An aspartate stood out on one helix of the target, cytochrome P460 from Pseudomonadota: a negative charge set among leucines and basic side chains. A series of nanobody variants was ranked against this helix and the strands and loops beside it. All structures and binding effects described here were computed, and none was measured.

Target sequence: MKTTLPVSPTSRAQAPGAPQAKRNRFGSIGAASLLACAIGFTPALHAKEIAVGDGSFKCLNDMVKVRHFYVDNLLGNRAATIKVAERGKGKYPPGSVVQLIPGEVMVKHPDGFNPATRDWEFFELDVSKDGSRIRRRGFVDVVNRFGGNCFACHAKARPEFDMVCEIDHGCDPIPITRRMLAALQKTDPRCSAPAALADDDRLALKELDEVLKTMTMPAGPK

Starting nanobody: QVQLQESGGGLVQAGGSLRLSCTTSGFFNSEGVGSWFRQAPGEEREFVGAIDISLGTTDYADSVKGRFTISRDNAKNTFYLQMNSLKTEDTAVYYCAKAIVTDDPRDPDEWSYWGQGTQVTVSS

Co-folded model of the target and the binder:
């Protein structure tokens, strides 16, 4: 008759573990290299894992701007990432970096790494003239600097947009205007030649301050 | 909402030193600008100094330049006021403040968020 399936997908893999299966994949030092010593024993890199650290992130001006956000690719396949970003739909390739403002960024892991988030990991960064420092990272539990859960918002993007939020992608609107975002992007301290802020940029940042005064943070548990 | 909490105030003898801390929580802990102001009884709030949180660059009131230093530790979401060679006229309630940007950091009305204040008393 009717099948009641209490299918709560596993919400298990919310923490990215360091995969224990990632052993040094094989700078195989072995005798198996008798013939290959001259050819090289280059270990095969598996595309299932991307190491992300503080050094993975750079000044926005060193990335490629697409409309109102910036893209890069940590595996070197920048052209493929740009193609998806410019098209405005489709699946982002492994290694893709998508960043709107200096302190917030998302990175695409290889296919199947975390299906629950379509393989996107979210990062909150502390940025300064000395570079980036990962303050928080994760798949489903990162709360951004504005008090919103990164995954919860990005998951509302319709499937064809691969969790990337732009106008009409299905994500909840934010009370932050394009002019505020553009001004905030110019403040990136990681850039060796910071952009001068015009009067309109300064006005937009003051308006952002007023918006942030009215945004509430979730109250902590009592 | 952005919250700021000062700590480190107290009683100190003239010529002594004290370090104030401003711990922040909320939206832009490692960005924007931070400042210190002070207010003695019956006086208006007086600018002490400011720091660009991301870049680390600083500016100071002439009355404290060379004696006070502002620094930050973004890993702790904190910026500091190191006060050296304290004088009795430094006695005041000290406030920290933050904003995304200021045009005139010396104007108290430019600052969007304020701490509760901490008392510093310099005895002779």
């Amino acid at each position: 008759m009717k099948t009641t399936l209490p299918v709560s997908p596993t919400s298990r893999a919310q923490a990215p573990g360091a995969p224990q299966a990632k052993r040094n994949r094989f700078g195989s030092i072995g005798a198996a290299s008798l013939l290959a010593c001259a050819i090289g024993f280059t270990p095969a890199l598996h595309a299932k894992e991307i190491a992300v650290g503080d050094g993975s992130f750079k000044c926005l001006n060193d990335m490629v701007k697409v409309r109102h956000f910036y893209v890069d690719n940590l595996l070197g396949n920048r052209a493929a990432t740009i193609k998806v970003a410019e098209r405005g739909k489709g699946k982002y390739p492994p290694g893709s970096v998508v960043q709107l403002i200096p302190g917030e960024v998302m990175v695409k892991h290889p296919d199947g790494f975390n299906p629950a988030t379509r393989d996107w990991e979210f990062f909150e960064l502390d940025v300064s003239k000395d570079g980036s420092r990962i303050r928080r990272r994760g798949f489903v539990d990162v709360v951004n600097r504005f008090g919103g859960n990164c995954f919860a918002c990005h998951a509302k993007a319709r499937p064809e947009f691969d969790m990337v939020c732009e106008i009409d992608h299905g994500c909840d609107p934010i009370p932050i205007t394009r002019r505020m975002l553009a001004a905030l992007q110019k403040t990136d301290p990681r850039c060796s030649a910071p952009a001068a802020l015009a009067d309109d940029d300064r006005l937009a940042l003051k308006e952002l301050d007023e918006v942030l005064k009215t945004m509430t943070m979730p109250a902590g548990p009592k | 909402q952005v919250q700021l909490q000062e700590s480190g105030g107290g009683l100190v003898q003239a010529g002594g030193s004290l370090r104030l801390s401003c711990t922040t929580s909320g939206f832009f802990n490692s960005e924007g600008v931070g400042s210190w102001f002070r207010q003695a009884p019956g006086e208006e709030r007086e600018f002490v100094g400011a720091i660009d949180i991301s870049l680390g660059t600083t500016d100071y009131a002439d009355s404290v330049k060379g004696r006070f230093t502002i620094s930050r530790d973004n890993a702790k979401n904190t910026f500091y006021l190191q006060m050296n060679s304290l004088k009795t006229e430094d006695t005041a309630v000290y406030y920290c403040a933050k904003a995304i940007v200021t045009d005139d950091p010396r104007d108290p009305d430019e600052w969007s968020y304020w701490g509760q204040g901490t008392q510093v008393t310099v005895s002779s």

Numbering runs sequentially along each chain, without an antibody scheme. The aspartate was target D209, initially contacted by I100 and S112 of the binder's CDR3 loop. CDR1 reached target D126, R145, F146 and L212, while CDR2 lay against target K129 and P189.

## Round 1: D103→N and E110→N

The variant carrying D103→N and E110→N was predicted to bind far less tightly than the starting design, which remained the running best. In CDR3, D103 had formed salt bridges with target R202 and K206, and E110 with K206. The variant could not be placed reliably. Neutral amides probably could not replace that charge pairing, although neither mutation was tested alone.

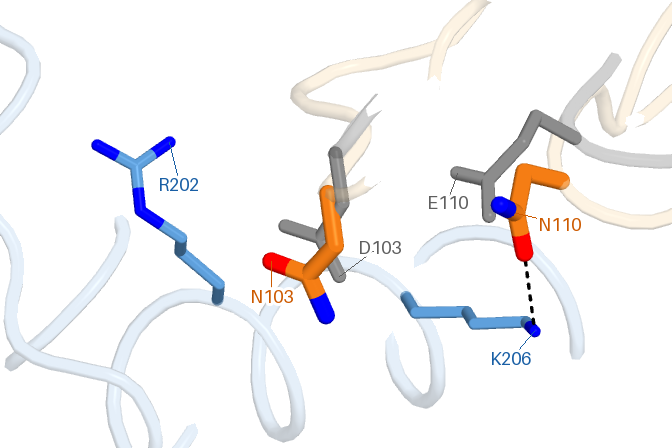
D103→N and E110→N beside target R202 and K206, with old side chains gray, new ones orange and target residues blue. These views use one predicted model apiece and draw its polar contacts as dashes; a bond that most other predictions lack is treated as absent in the text.

## Round 2: F27→I, S30→F and I100→K

With F27→I, S30→F and I100→K in place, the running best remained by far the better predicted binder. Binder F27 had rested against target R145, F146 and L212, S30 had hydrogen-bonded to target D126, and I100 had touched target L205, L208 and D209. No dependable pose emerged. Losing a ring, crowding a polar contact and putting charge among leucines were all plausible costs.

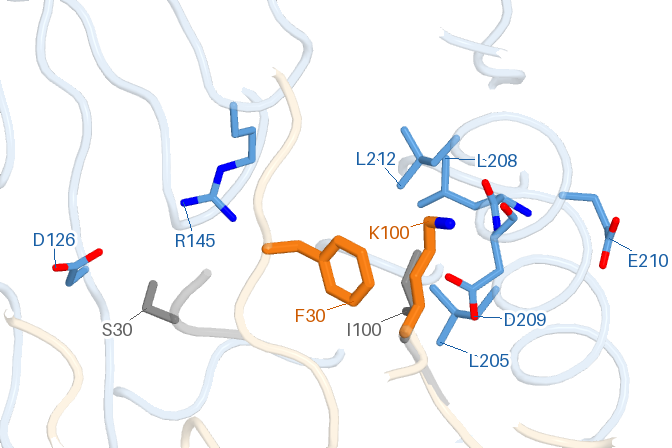
I100→K and S30→F, laid onto the earlier pose, near target D126, L205, L208 and D209.

## Round 3: S54→G

Per the model, binding moved upward after S54→G, and the mutation was kept. This CDR2 position retained its backbone hydrogen bond with target K129 but lost contact with P189. Binder S30 switched its hydrogen bond from target D126 to the backbone of V127. Glycine's flexibility may have let the loop settle with less strain.

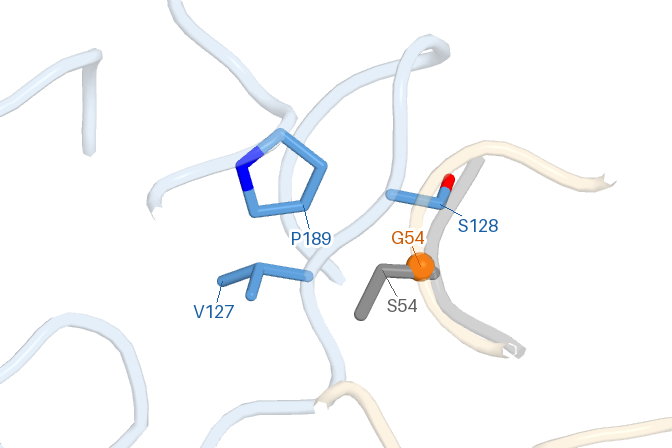
S54→G beside target V127, S128 and P189.

## Round 4: I100→L and T102→V

I100→L with T102→V gave a better predicted binder, and both were carried forward. Binder L100 stayed against target L208 and D209 but left L205. Both positions kept the hydrogen bonds made by their backbones, to target D209 and R202 respectively, and binder Y113 gained one to D209. Leucine may have fitted the helix better, but its share could not be separated from valine's.

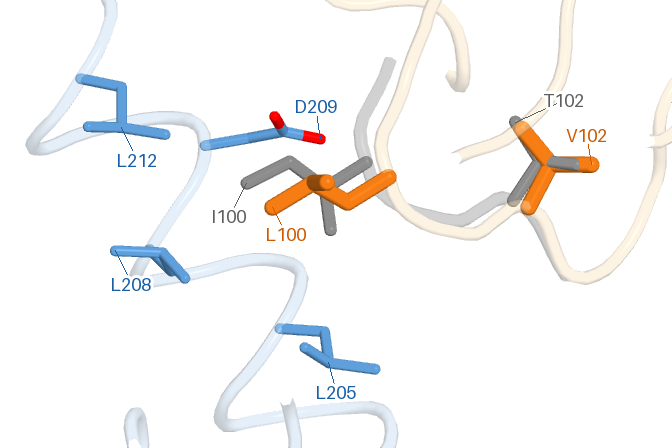
I100→L and T102→V with target L205, L208, D209 and L212.

## Round 5: F28→Y and E31→L

In silico, affinity improved with F28→Y and E31→L, making this variant the running best. Binder F28 had nestled among target L184, L208 and L212, whereas tyrosine hydrogen-bonded to D209. Binder residue 31 only grazed the target before and after. Framework N74 and N77 gained hydrogen bonds to target R135, while binder Y113 lost its bond to D209. The gain may therefore have arisen partly away from the mutations.

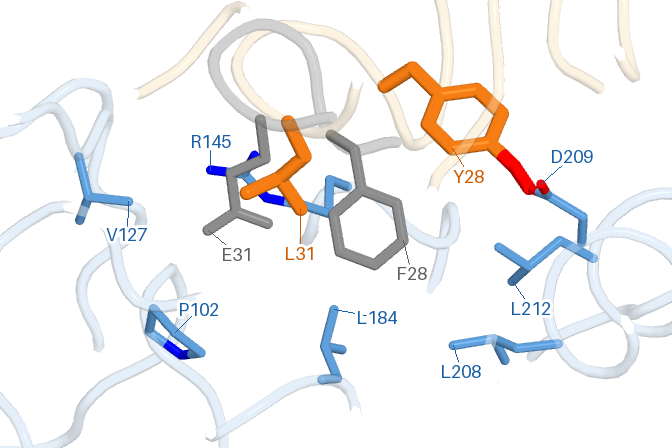
F28→Y and E31→L among target V127, R145, L184, L208, D209 and L212.

## Round 6: S30→N

The S30→N variant was predicted to bind less tightly than the running best and was dropped. Serine had touched target D126 and hydrogen-bonded to R145; asparagine bonded to D126 instead. The pose shifted, and binder N74 lost its backbone bond to target R135. In this setting, the longer side chain apparently cost more than its new bond returned.

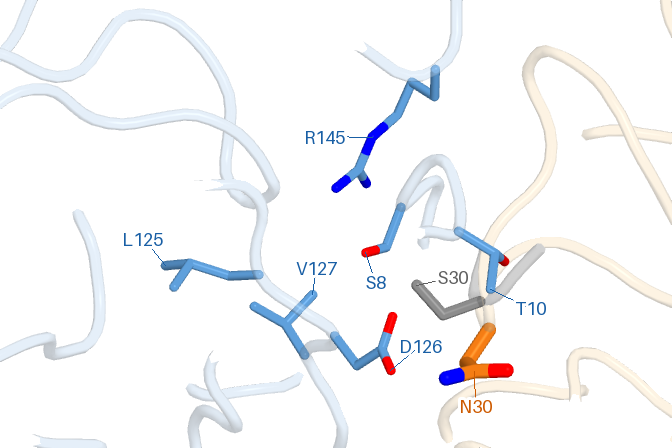
S30→N near target D126, V127 and R145.

## Round 7: S30→R, S112→Y and Y113→E

When S30→R, S112→Y and Y113→E went ahead, the running best stayed much the stronger binder in the prediction. Binder S30 had adjoined target D126 and R145, S112 had hydrogen-bonded to target D209, and Y113 had leaned on target K213. Without a trustworthy new pose the cause was uncertain, though bulky replacements for the serines may have crowded the interface.

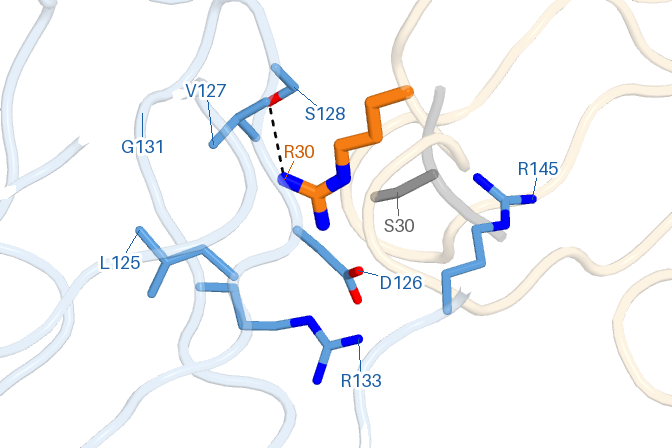
S30→R near target D126, R133 and R145.

## Round 8: Y28→F, A99→S and S112→A

Modelled binding rose after Y28→F, A99→S and S112→A, and all three were kept. Binder F28 traded tyrosine's hydrogen bond for a hydrophobic cluster of target I101, F146, L184, L208 and L212, which plausibly suited the plain ring. Binder A112 still touched target D209, without serine's hydrogen bond, and residue 99 remained peripheral.

Elsewhere, binder Q1 and N29 gained bonds to the backbones of target M215 and L125, and V2 reached target L212, while E110 lost its salt bridge. No single mutation could be credited.

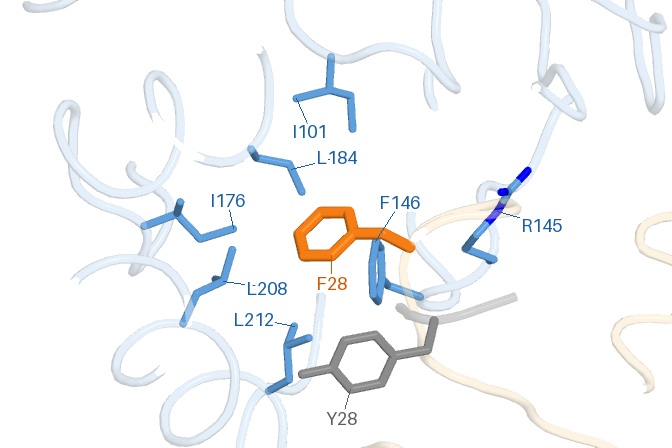
Y28→F, with the old binder laid onto the new pose, among target I101, F146, L184, L208 and L212.

## Round 9: N29→I, S30→N and L31→I

N29→I, S30→N and L31→I made a worse predicted binder and were discarded. Binder N29 had hydrogen-bonded to target D126, R145 and the L125 backbone; isoleucine merely lay against R145 and F146. Binder N30 lacked serine's bonds to target D126 and V127, and I31 kept target L184 and P189 but lost P102. Dismantling this polar network was a likely cost.

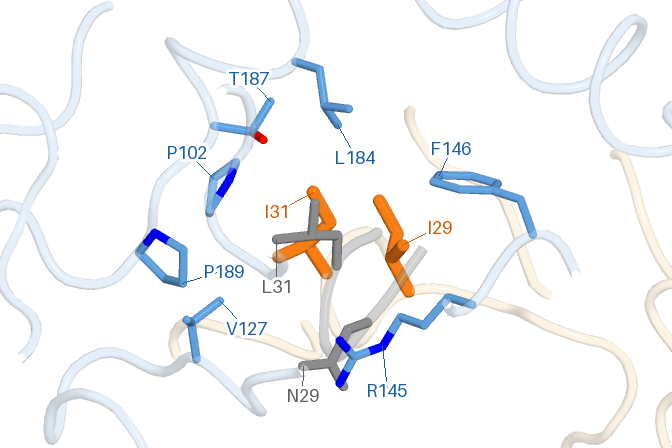
N29→I and L31→I near target P102, R145, F146, L184 and P189.

## Round 10: N29→L and L55→P

With N29→L and L55→P, computed affinity declined sharply, so the running best stood. Binder L29 lost asparagine's hydrogen bonds and found no lasting contact. In CDR2, L55 had rested on target P189, but proline only brushed it and K129. Either loss could have mattered, and proline may also have constrained the loop.

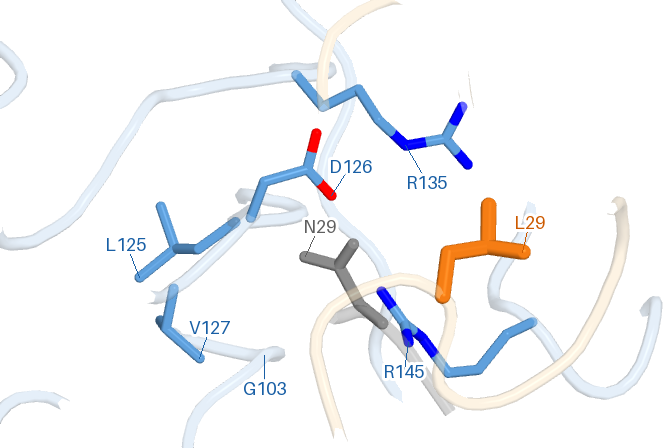
N29→L near target L125, D126 and R145.

## Round 11: L100→K

The L100→K variant was expected to bind less tightly than the running best and was not kept. Lysine preserved contact with target L205 and D209 and added a salt bridge to D209. However, both it and binder F28 lost target L208. The new charge pair apparently did not repay the lost hydrophobic contact.

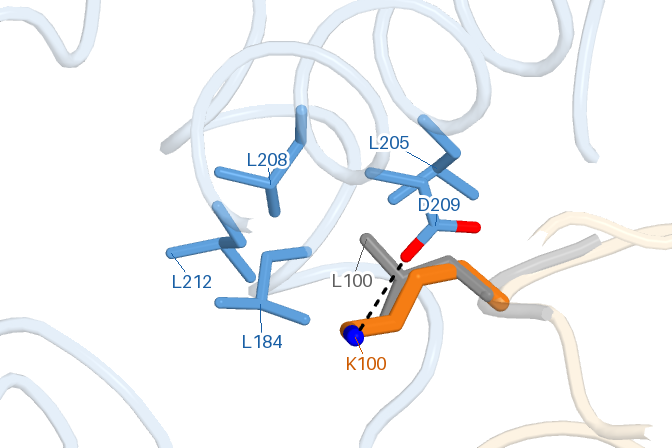
L100→K beside target L205, L208 and D209.

## Round 12: S30→N and L31→E

Once S30→N and L31→E were made, the running best was outperformed in the model and replaced. Binder E31 exchanged leucine's contacts with target P102, L184 and P189 for a salt bridge to R145. Binder N30 kept a hydrogen bond to target D126 but left V127. The pose shifted, bringing binder F27 against target F146, M215 and M217. Since S30→N alone had lost in round 6, its value seemed to depend on its neighbours.

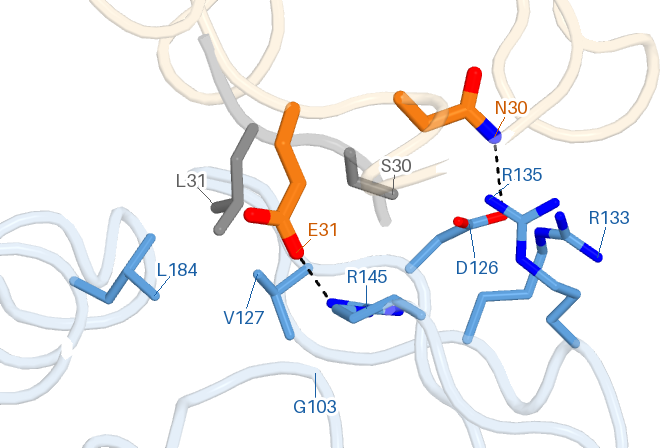
L31→E and S30→N near target D126, V127, R145 and L184.

## Round 13: E31→I and L55→G

After E31→I and L55→G, modelled binding fell steeply, and neither was retained. Binder I31 touched target L184 and P189 instead of pairing with R145, while G55 gave up target P189 and only skimmed K129. The pose moved, and binder F27 lost target M215 and M217. Removing the charge and removing the CDR2 side chain may both have contributed.

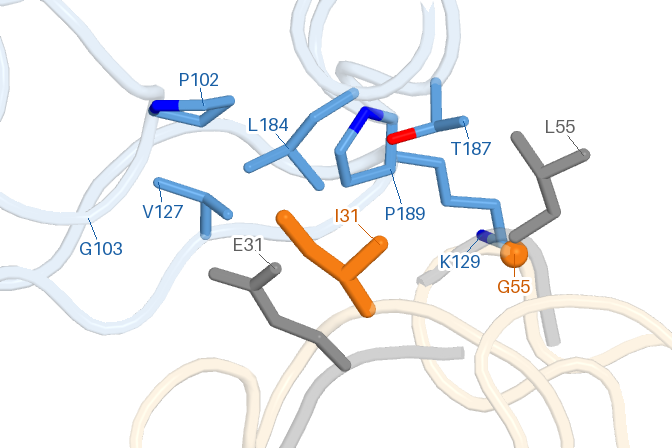
E31→I and L55→G near target K129, L184 and P189.

## Round 14: F27→M and L100→V

F27→M with L100→V produced a far worse predicted binder, leaving the running best unchanged. In a shifted pose, binder M27 kept target F146, L212 and M215 and gained R145, but lost T216 and M217. Binder V100 touched target L205 instead of L208, and A112 and Y113 lost hydrogen bonds to the helix. Both replacements were hydrophobic, which suggested that shape and reach also mattered.

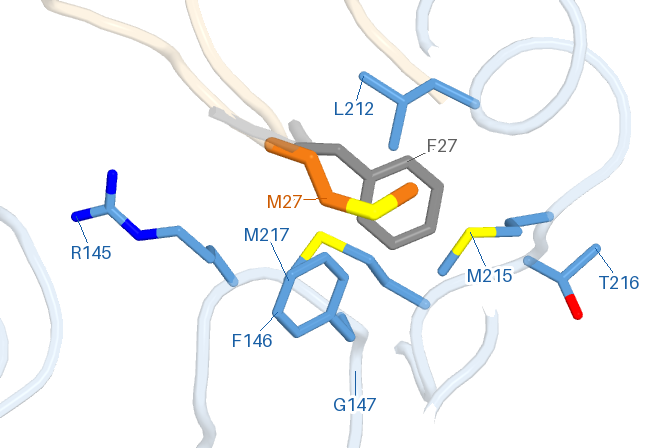
F27→M among target R145, F146, L212, M215, T216 and M217.

## What the target favored

The best design overall came from round 12. It carried S30→N, S54→G, A99→S, I100→L, T102→V and S112→A, and was predicted to bind far better than the start, with a confidently modelled interface.

Final nanobody: QVQLQESGGGLVQAGGSLRLSCTTSGFFNNEGVGSWFRQAPGEEREFVGAIDIGLGTTDYADSVKGRFTISRDNAKNTFYLQMNSLKTEDTAVYYCAKSLVVDDPRDPDEWAYWGQGTQVTVSS

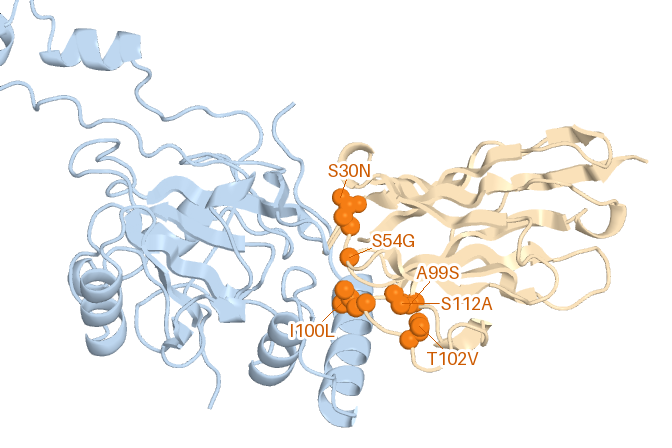
The whole final complex, with the target pale blue, the binder pale orange and side chains that differ from the start as orange spheres.

The predictions favored a hydrophobic centre: binder F27 and F28 against the surface around target F146 and L212, and L100 against target L208 and D209. Around it they favored acids facing basic residues, with binder D103 and E110 at the target's R202 and K206 patch and, in the final pose, E31 at target R145. CDR2 did best with glycine at 54 and leucine at 55 against target P189. A small residue at binder 112 and tyrosine at 113 accompanied the best fits to target D209 and K213.

The predictions argued against neutralizing the CDR3 acids or putting lysine at binder 100. Variants with hydrophobic residues at binder 29, bulky ones at 30, or replacements for F27 or L55 also fared poorly, though always alongside other mutations. Binder positions 30 and 31 were best judged together, because their preferred side chains appeared to change with the pose.